The starting design is a nanobody set against the CZB domain-containing protein of a Polyangiaceae bacterium, where it covers a short loop and the edge of a helix. All structures and binding effects described here are computed predictions, not experimental measurements.

Target sequence: MKVDDAIAAHSKWKQRLKAYVDGSSKEKLSCDVVGKDDQCDLGRWLHSNDAKKLGAKAAELIPAHAEFHRCAADIVRCADHGKKAEAESKLAMGKDFSVVSAKVVTMLSALRAIMP

Starting nanobody: QVQLVESGGGLVQAGGSLTLSCVASGRGFIIDAMGWFRQAPGKEREFVAAITWSSGSTNYADSVKGRFTISRDDAKNTVYLQMNSLKPEETAVYYCAAEVLEYGPSGSYYNAYWGQGTQVTVSS

The predicted pose of the binder on its target:
């Protein structure tokens, strides 16, 4: 797993969700799939032996990454149930998704400093 | 494409007030939201306040509600943070953040930008 690829992938989620909520995206997202924190490259790596060897910085990222996916799934659920205004509110700067997204990117940047 | 420049930081006594401002400049963008984050030494960057550009809707961290006020000037692409009743634990570098719709050769996309930060020091 390359940390810069993980940062790029997770940084794109807000754009993906905004497009999904406003109806301009052709993507078909499933809240059940989006909510699974072990389906992306970062999630698979976080539960690997390699990540465990990196200690606390990798361990702290696990719950933040899981919360990231949970918040994203909730937004998809709102959009799929026709609650566009609620989904847009949940995407706003300072709401749970945006806060945890920034936290994940910050923690990944810190992790990059200890990986070759 | 977008540059954020903060101003208004400095040294202030506990209980005092400061106003921060941040100007977004560049071309080929529309502001979706602007806001403020802060980072004290050895701590994670934390959310302070944000304003959604189209609606004027505001959002605050619980720790600053009632003391801080965010506002905007649409014509100047400027966001302001009025900070009242400042506490020593609010000593931090304050970062302006903007989420924008940006136009490029391959079309438009949402992007996020950060300023360089402005130091706020609250003396006890």
């Amino acid at each position: 797993m390359k940390v810069d690829d993980a940062i790029a992938a997770h940084s794109k989620w807000k754009q993906r969700l905004k497009a999904y909520v406003d109806g301009s995206s052709k993507e078909k997202l499933s809240c059940d799939v989006v909510g699974k924190d072990d389906q992306c490259d970062l999630g698979r790596w976080l539960h690997s032996n390699d990540a465990k060897k990196l200690g606390a910085k990798a361990a702290e990222l696990i719950p933040a990454h899981a919360e990231f996916h949970r918040c994203a799934a909730d937004i998809v659920r709102c959009a799929d149930h026709g609650k566009k205004a609620e989904a847009e509110s949940k995407l706003a700067m300072g709401k749970d998704f945006s806060v945890v997204s920034a936290k994940v990117v910050t923690m990944l940047s810190a992790l990059r400093a200890i990986m070759p | 494409q977008v540059q954020l420049v903060e101003s208004g930081g400095g040294l202030v006594q506990a209980g005092g007030s400061l106003t921060l401002s941040c100007v977004a400049s560049g071309r080929g963008f529309i502001i979706d939201a602007m806001g403020w984050f802060r980072q004290a030494p050895g701590k994670e960057r934390e959310f302070v306040a944000a304003i959604t550009w189209s609606s004027g809707s505001t959002n605050y961290a619980d720790s600053v509600k009632g003391r801080f006020t965010i506002s905007r000037d649409d014509a100047k692409n400027t966001v302001y943070l009025q900070m009242n009743s400042l506490k020593p634990e609010e000593t931090a570098v304050y970062y302006c953040a903007a989420e924008v719709l940006e136009y490029g050769p391959s079309g438009s996309y949402y992007n996020a930008y950060w300023g360089q930060g402005t130091q706020v020091t609250v003396s006890s």

Residues are numbered sequentially along each chain, not by an antibody scheme. The target's loop residue Met93 lies among the nanobody's Ala33, Phe37, Phe47, Ala50, Ala97 and Glu99, while Asn59 of CDR2 hydrogen-bonds to the loop's backbone. On the helix, Asp32 of CDR1 forms a salt bridge with target Lys18, Glu99 of CDR3 forms another with target Lys14, and Tyr110 of CDR3 rests against target Gln15 and Lys18. Each mutant is made from the current lead, the best design so far, and is compared with it.

The first mutant combines G35Y in CDR1 with E99W in CDR3. Gly35 only grazes target Met93, whereas Glu99 lies against it and pairs with target Lys14. Predicted affinity decreases. The mutant cannot be placed reliably on the target, so its contacts are unknown. Tryptophan cannot keep the salt bridge, and two new rings may crowd the methionine, but their effects cannot be separated.

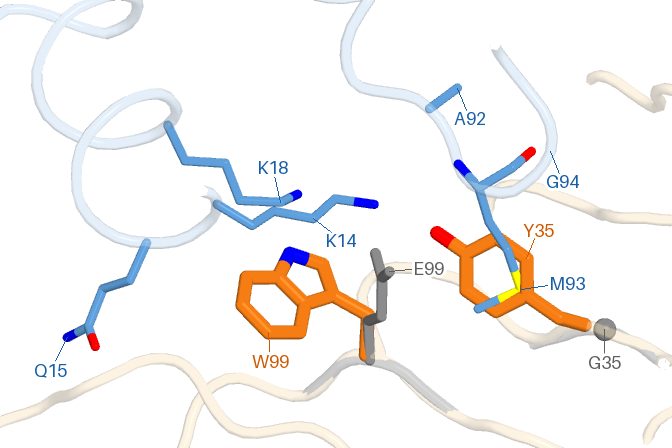
G35Y and E99W laid onto the lead's pose, with old side chains in gray, new ones in orange, and target Lys14, Gln15, Lys18 and Ala92 to Gly94 in blue. Only one of the repeated predictions is pictured each time, with dashes for its possible hydrogen bonds; the text goes by what most predictions agree on, which may be fewer bonds.

T52L changes a CDR2 threonine that lightly brushes target Ala92. The mutation is predicted to impair binding, and no dependable arrangement of the complex emerges. Leucine is longer and lacks the hydroxyl, so it may fit less well beside the target loop.

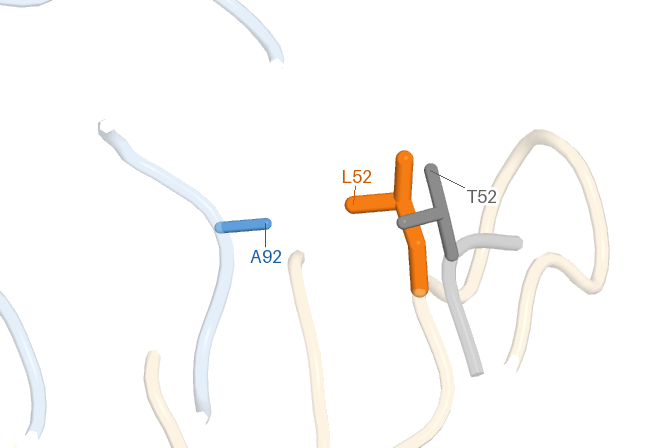
T52L beside target Ala92.

M34W enlarges a CDR1 residue that has only marginal contact with target Met93. This mutant is a poorer predicted binder, with an uncertain position on the target. The side chain here usually points into a nanobody's core, so tryptophan may disturb the support beneath CDR1.

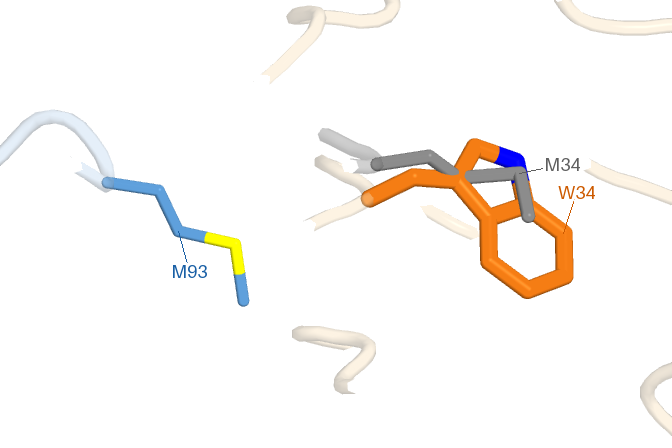
M34W near target Met93.

N59R and Y110Q alter both parts of the site. The nanobody's Asn59 hydrogen-bonds to the backbone of target Met93 and Gly94 and leans on Lys95, while its Tyr110 covers target Gln15 and Lys18. Predicted affinity falls, and the new contacts cannot be read. Arginine would bring positive charge near a target lysine, and glutamine would give up an aromatic surface; either could contribute.

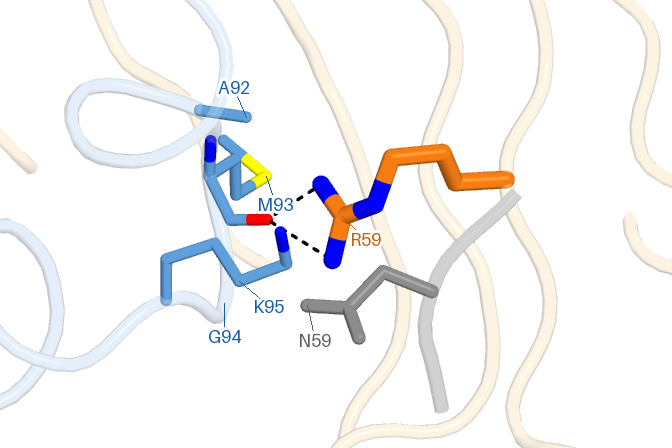
N59R alongside the target loop from Ala92 to Lys95.

A33G in CDR1 and A50E in CDR2 replace two alanines that touch target Met93. The modelled interface deteriorates, leaving no well-defined binding mode. Glycine removes a methyl group and loosens the backbone, while glutamate puts a charge beside a nonpolar side chain. Both plausibly make the methionine's surroundings less hospitable.

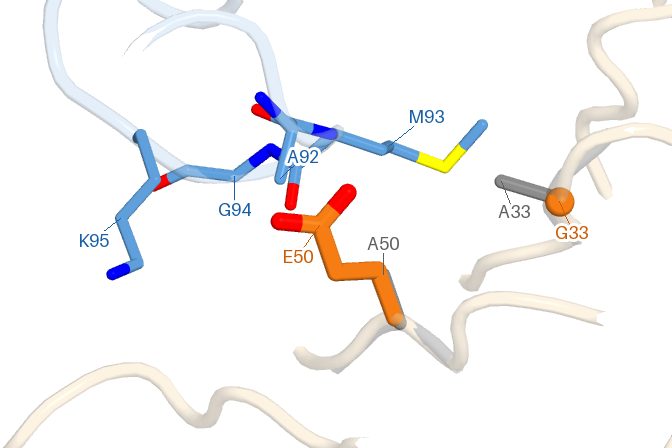
A33G and A50E laid onto the lead's pose, with target Ala92 to Lys95.

G35K and Y110K put lysines in place of the nanobody glycine at the fringe of target Met93 and the tyrosine against target Gln15 and Lys18. Together they are predicted to impair binding. There is no trustworthy geometry to inspect, but added positive charge seems a poor match for a surface presenting Lys14 and Lys18. As with the earlier tyrosine, position 35 may also lack room.

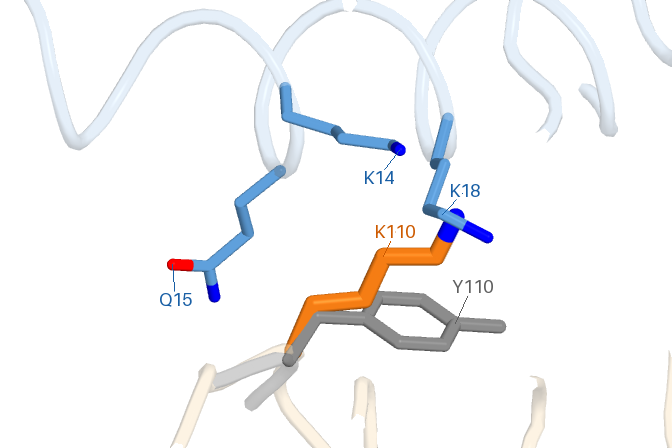
Y110K laid onto the lead's pose, facing target Lys14, Gln15 and Lys18.

E102D shortens an acidic CDR3 residue that makes no lasting contact with the target. Predicted affinity is essentially unchanged, and the mutation is not kept. Aspartate does not engage the target either, which fits a conservative change outside the interface.

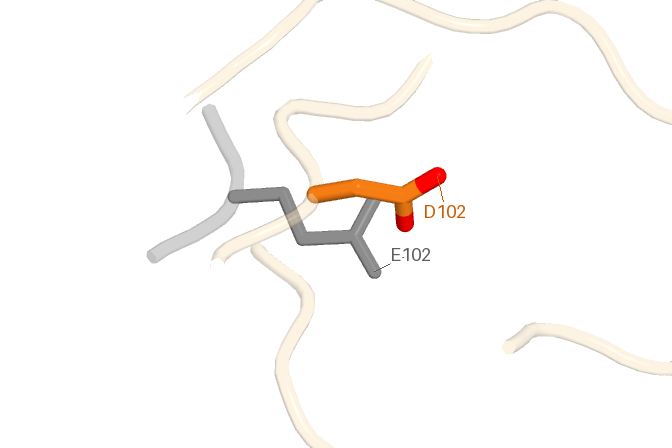
E102D, with no target residue close enough to be drawn.

D32P comes paired with N59S. The nanobody's Asp32 supplies the salt bridge to target Lys18, and its Asn59 holds the backbone of target Met93 and Gly94. The result is a poorer predicted binder whose placement is unresolved. Proline removes the charge and constrains CDR1, while serine may be too short to reproduce the asparagine's hydrogen bonds.

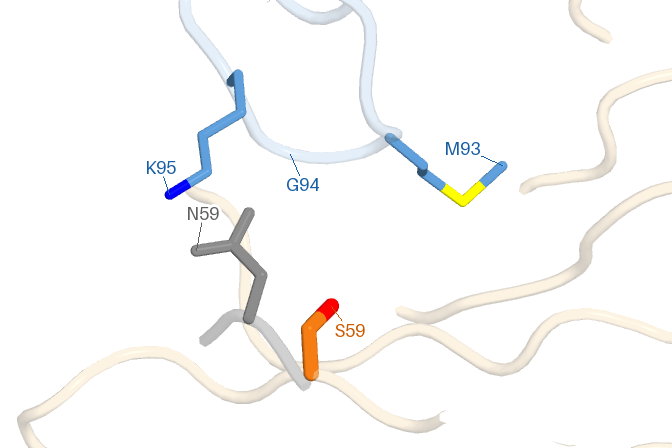
N59S next to target Met93, Gly94 and Lys95.

N59E and Y110L again replace the nanobody asparagine on the target loop and the tyrosine on the target helix. Predicted affinity decreases, with no reliable picture of the complex. Glutamate might seem suited to nearby target Lys95, but unlike asparagine its side chain cannot donate a hydrogen bond. Arginine, serine and glutamate have now all appeared at position 59 in poorer mutants, suggesting that asparagine's particular geometry matters, although none was tried alone.

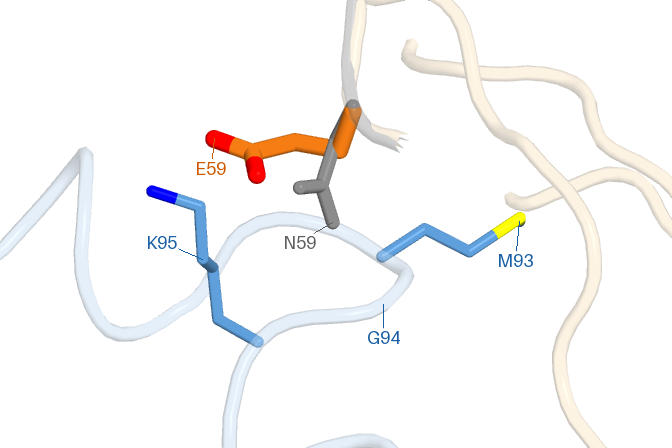
N59E laid onto the lead's pose, near target Met93, Gly94 and Lys95.

T52F puts an aromatic ring on the CDR2 position that skims target Ala92. Predicted affinity falls, and the nanobody finds no convincing position. Leucine and phenylalanine have each lost here on their own, so the position probably prefers a small or polar side chain. The faint original contact does not reveal which property counts.

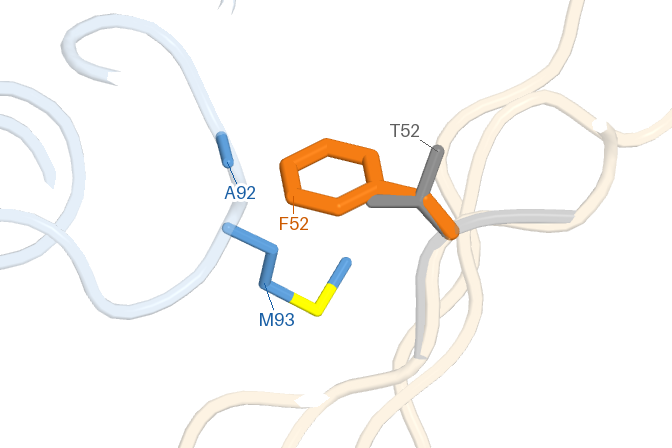
T52F laid onto the lead's pose, beside target Ala92 and Met93.

I30T makes a CDR1 residue smaller and more polar; the isoleucine has no consistent partner on the target. Predicted binding stays about the same, so the current lead keeps Ile30. Threonine also remains clear of the target, consistent with a position that contributes little directly.

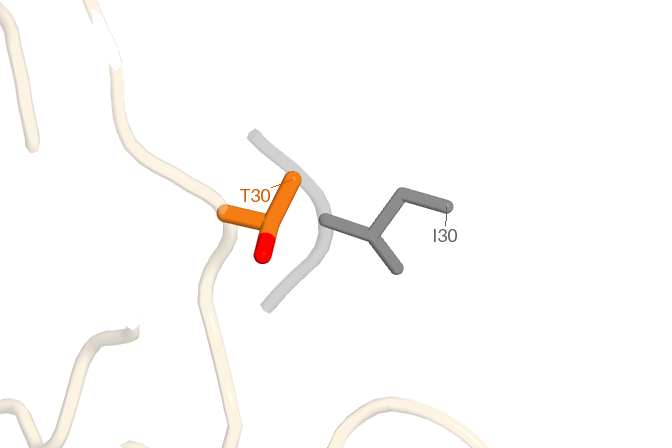
I30T, with no target residue within drawing range.

A33L enlarges the CDR1 alanine that sits against target Met93. The modelled interface deteriorates, and its contacts can no longer be assigned. A larger hydrophobic group helps only where there is space for it. Together with the earlier mutant containing glycine, this suggests that alanine is close to the size the site accommodates.

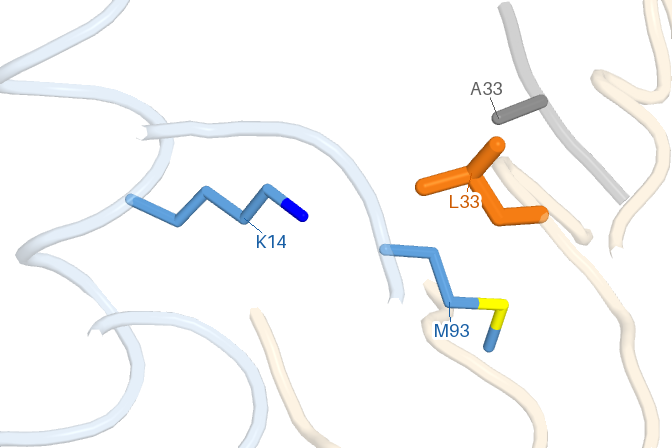
A33L with target Lys14 and Met93.

N111F replaces a CDR3 asparagine that has no persistent target contact. Predicted affinity increases, and this mutant becomes the current lead. Phe111 lies against target Ser11, and contacts appear elsewhere: nanobody Glu99 hydrogen-bonds to target Ser98, Ser106 makes a backbone hydrogen bond to target Lys12, and Tyr109 meets target Ala8. The ring probably helps seat CDR3 along the helix, bringing its neighbours into reach.

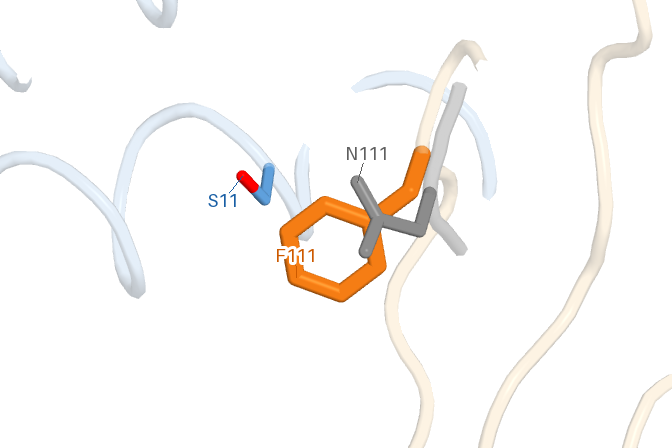
N111F near target Ser11, with the previous binder laid onto the new pose.

On the lead carrying Phe111, S106I changes the CDR3 serine whose backbone bonds to target Lys12. It is predicted to impair binding and is dropped. Ile106 keeps no regular contact with the target. Also lost are nanobody Phe37's contact with target Met93 and a backbone-to-backbone hydrogen bond between nanobody Tyr110 and target Ser11. A bulky, beta-branched residue may distort the loop, which would explain how a side-chain change costs backbone contacts.

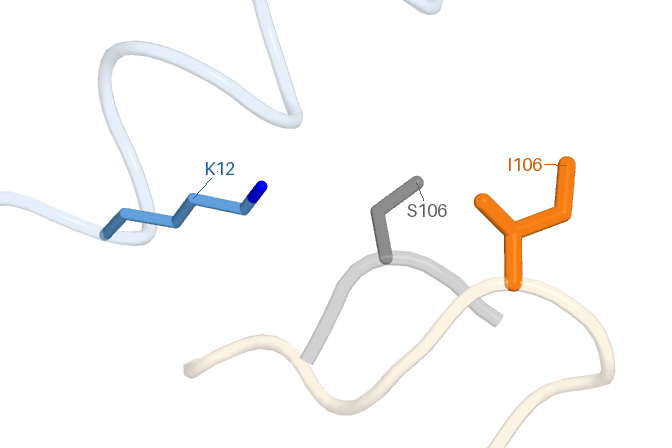
S106I with target Lys12.

M34Y and E99I are tried together. Nanobody Met34 scarcely reaches target Met93, while Glu99 touches that methionine, pairs with target Lys14 and hydrogen-bonds to target Ser98. Predicted affinity falls sharply, and no credible placement remains. Isoleucine can make neither polar interaction, and tyrosine may strain the core as suggested for tryptophan. The loss cannot be assigned to one mutation.

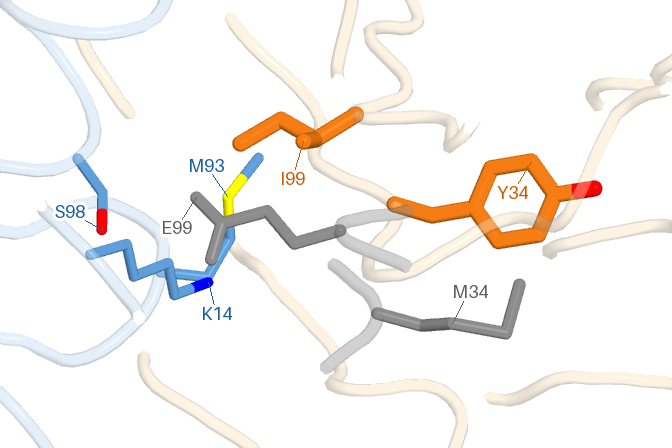
M34Y and E99I with target Lys14, Met93 and Ser98.

Y109G and Y110I replace adjacent CDR3 tyrosines. Tyr109 lies over target Ala8, Ser11 and Lys12. Tyr110 now shares a backbone hydrogen bond with target Ser11, contacts target Lys14 and Gln15, and hydrogen-bonds to the latter. The pair is predicted to improve binding, and both mutations join Phe111 in the current lead.

Gly109 makes only glancing contact with the helix, while Ile110 keeps the backbone bond and the packing but loses the hydrogen bond to target Gln15. Nanobody Glu99 gains packing against target Lys14 and loses its bond to target Ser98. These contacts do not readily explain the gain; perhaps a less bulky loop settles more easily. The result also cautions against blaming the earlier double mutants on the loss of Tyr110.

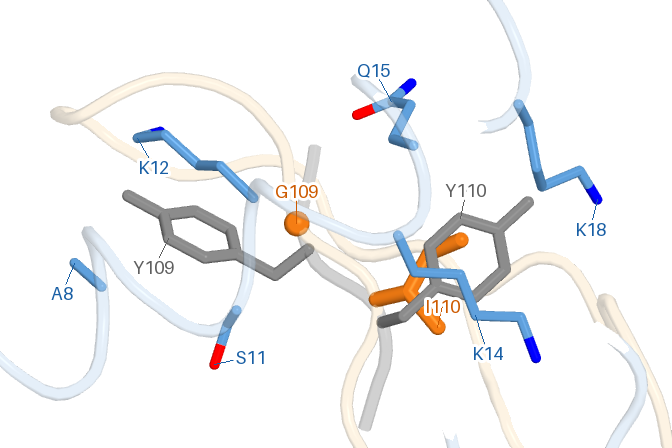
Y109G and Y110I along target Ala8, Ser11, Lys12, Lys14, Gln15 and Lys18.

S106G and A112Y change the CDR3 serine that bonds through its backbone to target Lys12 and a CDR3 alanine that just reaches target Ala102. Predicted affinity rises, and both are carried forward. Gly106 preserves the backbone bond, while Tyr112 hydrogen-bonds to target Ser101 and spreads across Ser101, Ala102 and Val105 of that helix. Elsewhere in the nanobody, Asp32 gains a salt bridge to target Lys14, Glu99 recovers its bond to target Ser98, and Pro105 meets target Asp4, although Ser108 loses a hydrogen bond to target Gln15.

Tyrosine's ring and hydroxyl seem well suited to this partly nonpolar, partly polar patch. Glycine, like serine, may permit a loop shape that isoleucine resists. Either mutation or both could account for the gain.

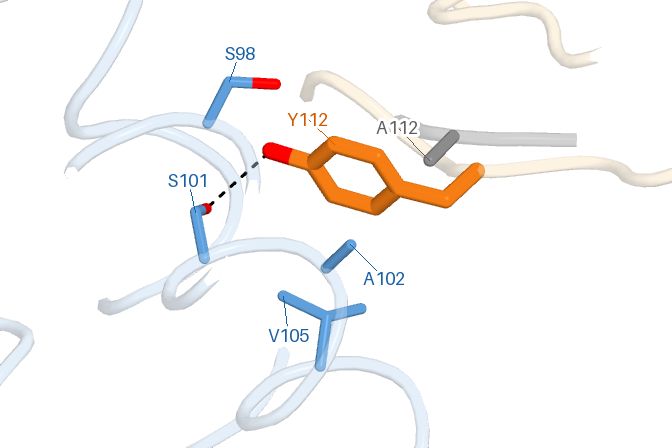
A112Y with target Ser98, Ser101, Ala102 and Val105.

This mutant is the best design overall and a far better predicted binder than the start, with a confidently modelled interface. It carries S106G, Y109G, Y110I, N111F and A112Y, all in CDR3.

Final nanobody: QVQLVESGGGLVQAGGSLTLSCVASGRGFIIDAMGWFRQAPGKEREFVAAITWSSGSTNYADSVKGRFTISRDDAKNTVYLQMNSLKPEETAVYYCAAEVLEYGPGGSGIFYYWGQGTQVTVSS

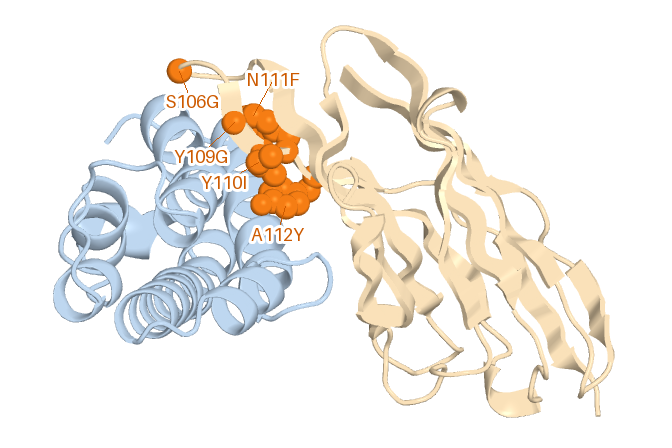
The final complex, with the target in pale blue, the nanobody in pale orange, and side chains that differ from the start as orange spheres.

The predictions favor a binder that surrounds target Met93 with small and aromatic residues: alanines at 33, 50 and 97, and phenylalanines at 37 and 47. Around this pocket they favor acidic side chains at binder positions 32 and 99, facing target Lys14 and Lys18, and asparagine at 59 to hold the target loop's backbone.

They also favor a CDR3 that lies along the target's helices. Small residues at binder positions 106 and 108 accompany backbone bonds to target Lys12, and position 109 needs no side chain when paired with Ile110, which bonds to the backbone of target Ser11 and covers target Lys14 and Gln15. Phenylalanine at 111, the only gain isolated by a single mutation, ends up against target Ile7, Ser11 and Val105, while tyrosine at 112 extends the interface over target Ser101 and Ala102.

The changes to avoid in the binder, by these predictions, are larger side chains at 33, 34, 52 and 106. With less certainty, because they were tried only in pairs, the same holds for bulk at 35, charge in the methionine pocket, positive residues facing the target's lysines, and replacement of Asp32, Asn59 or Glu99.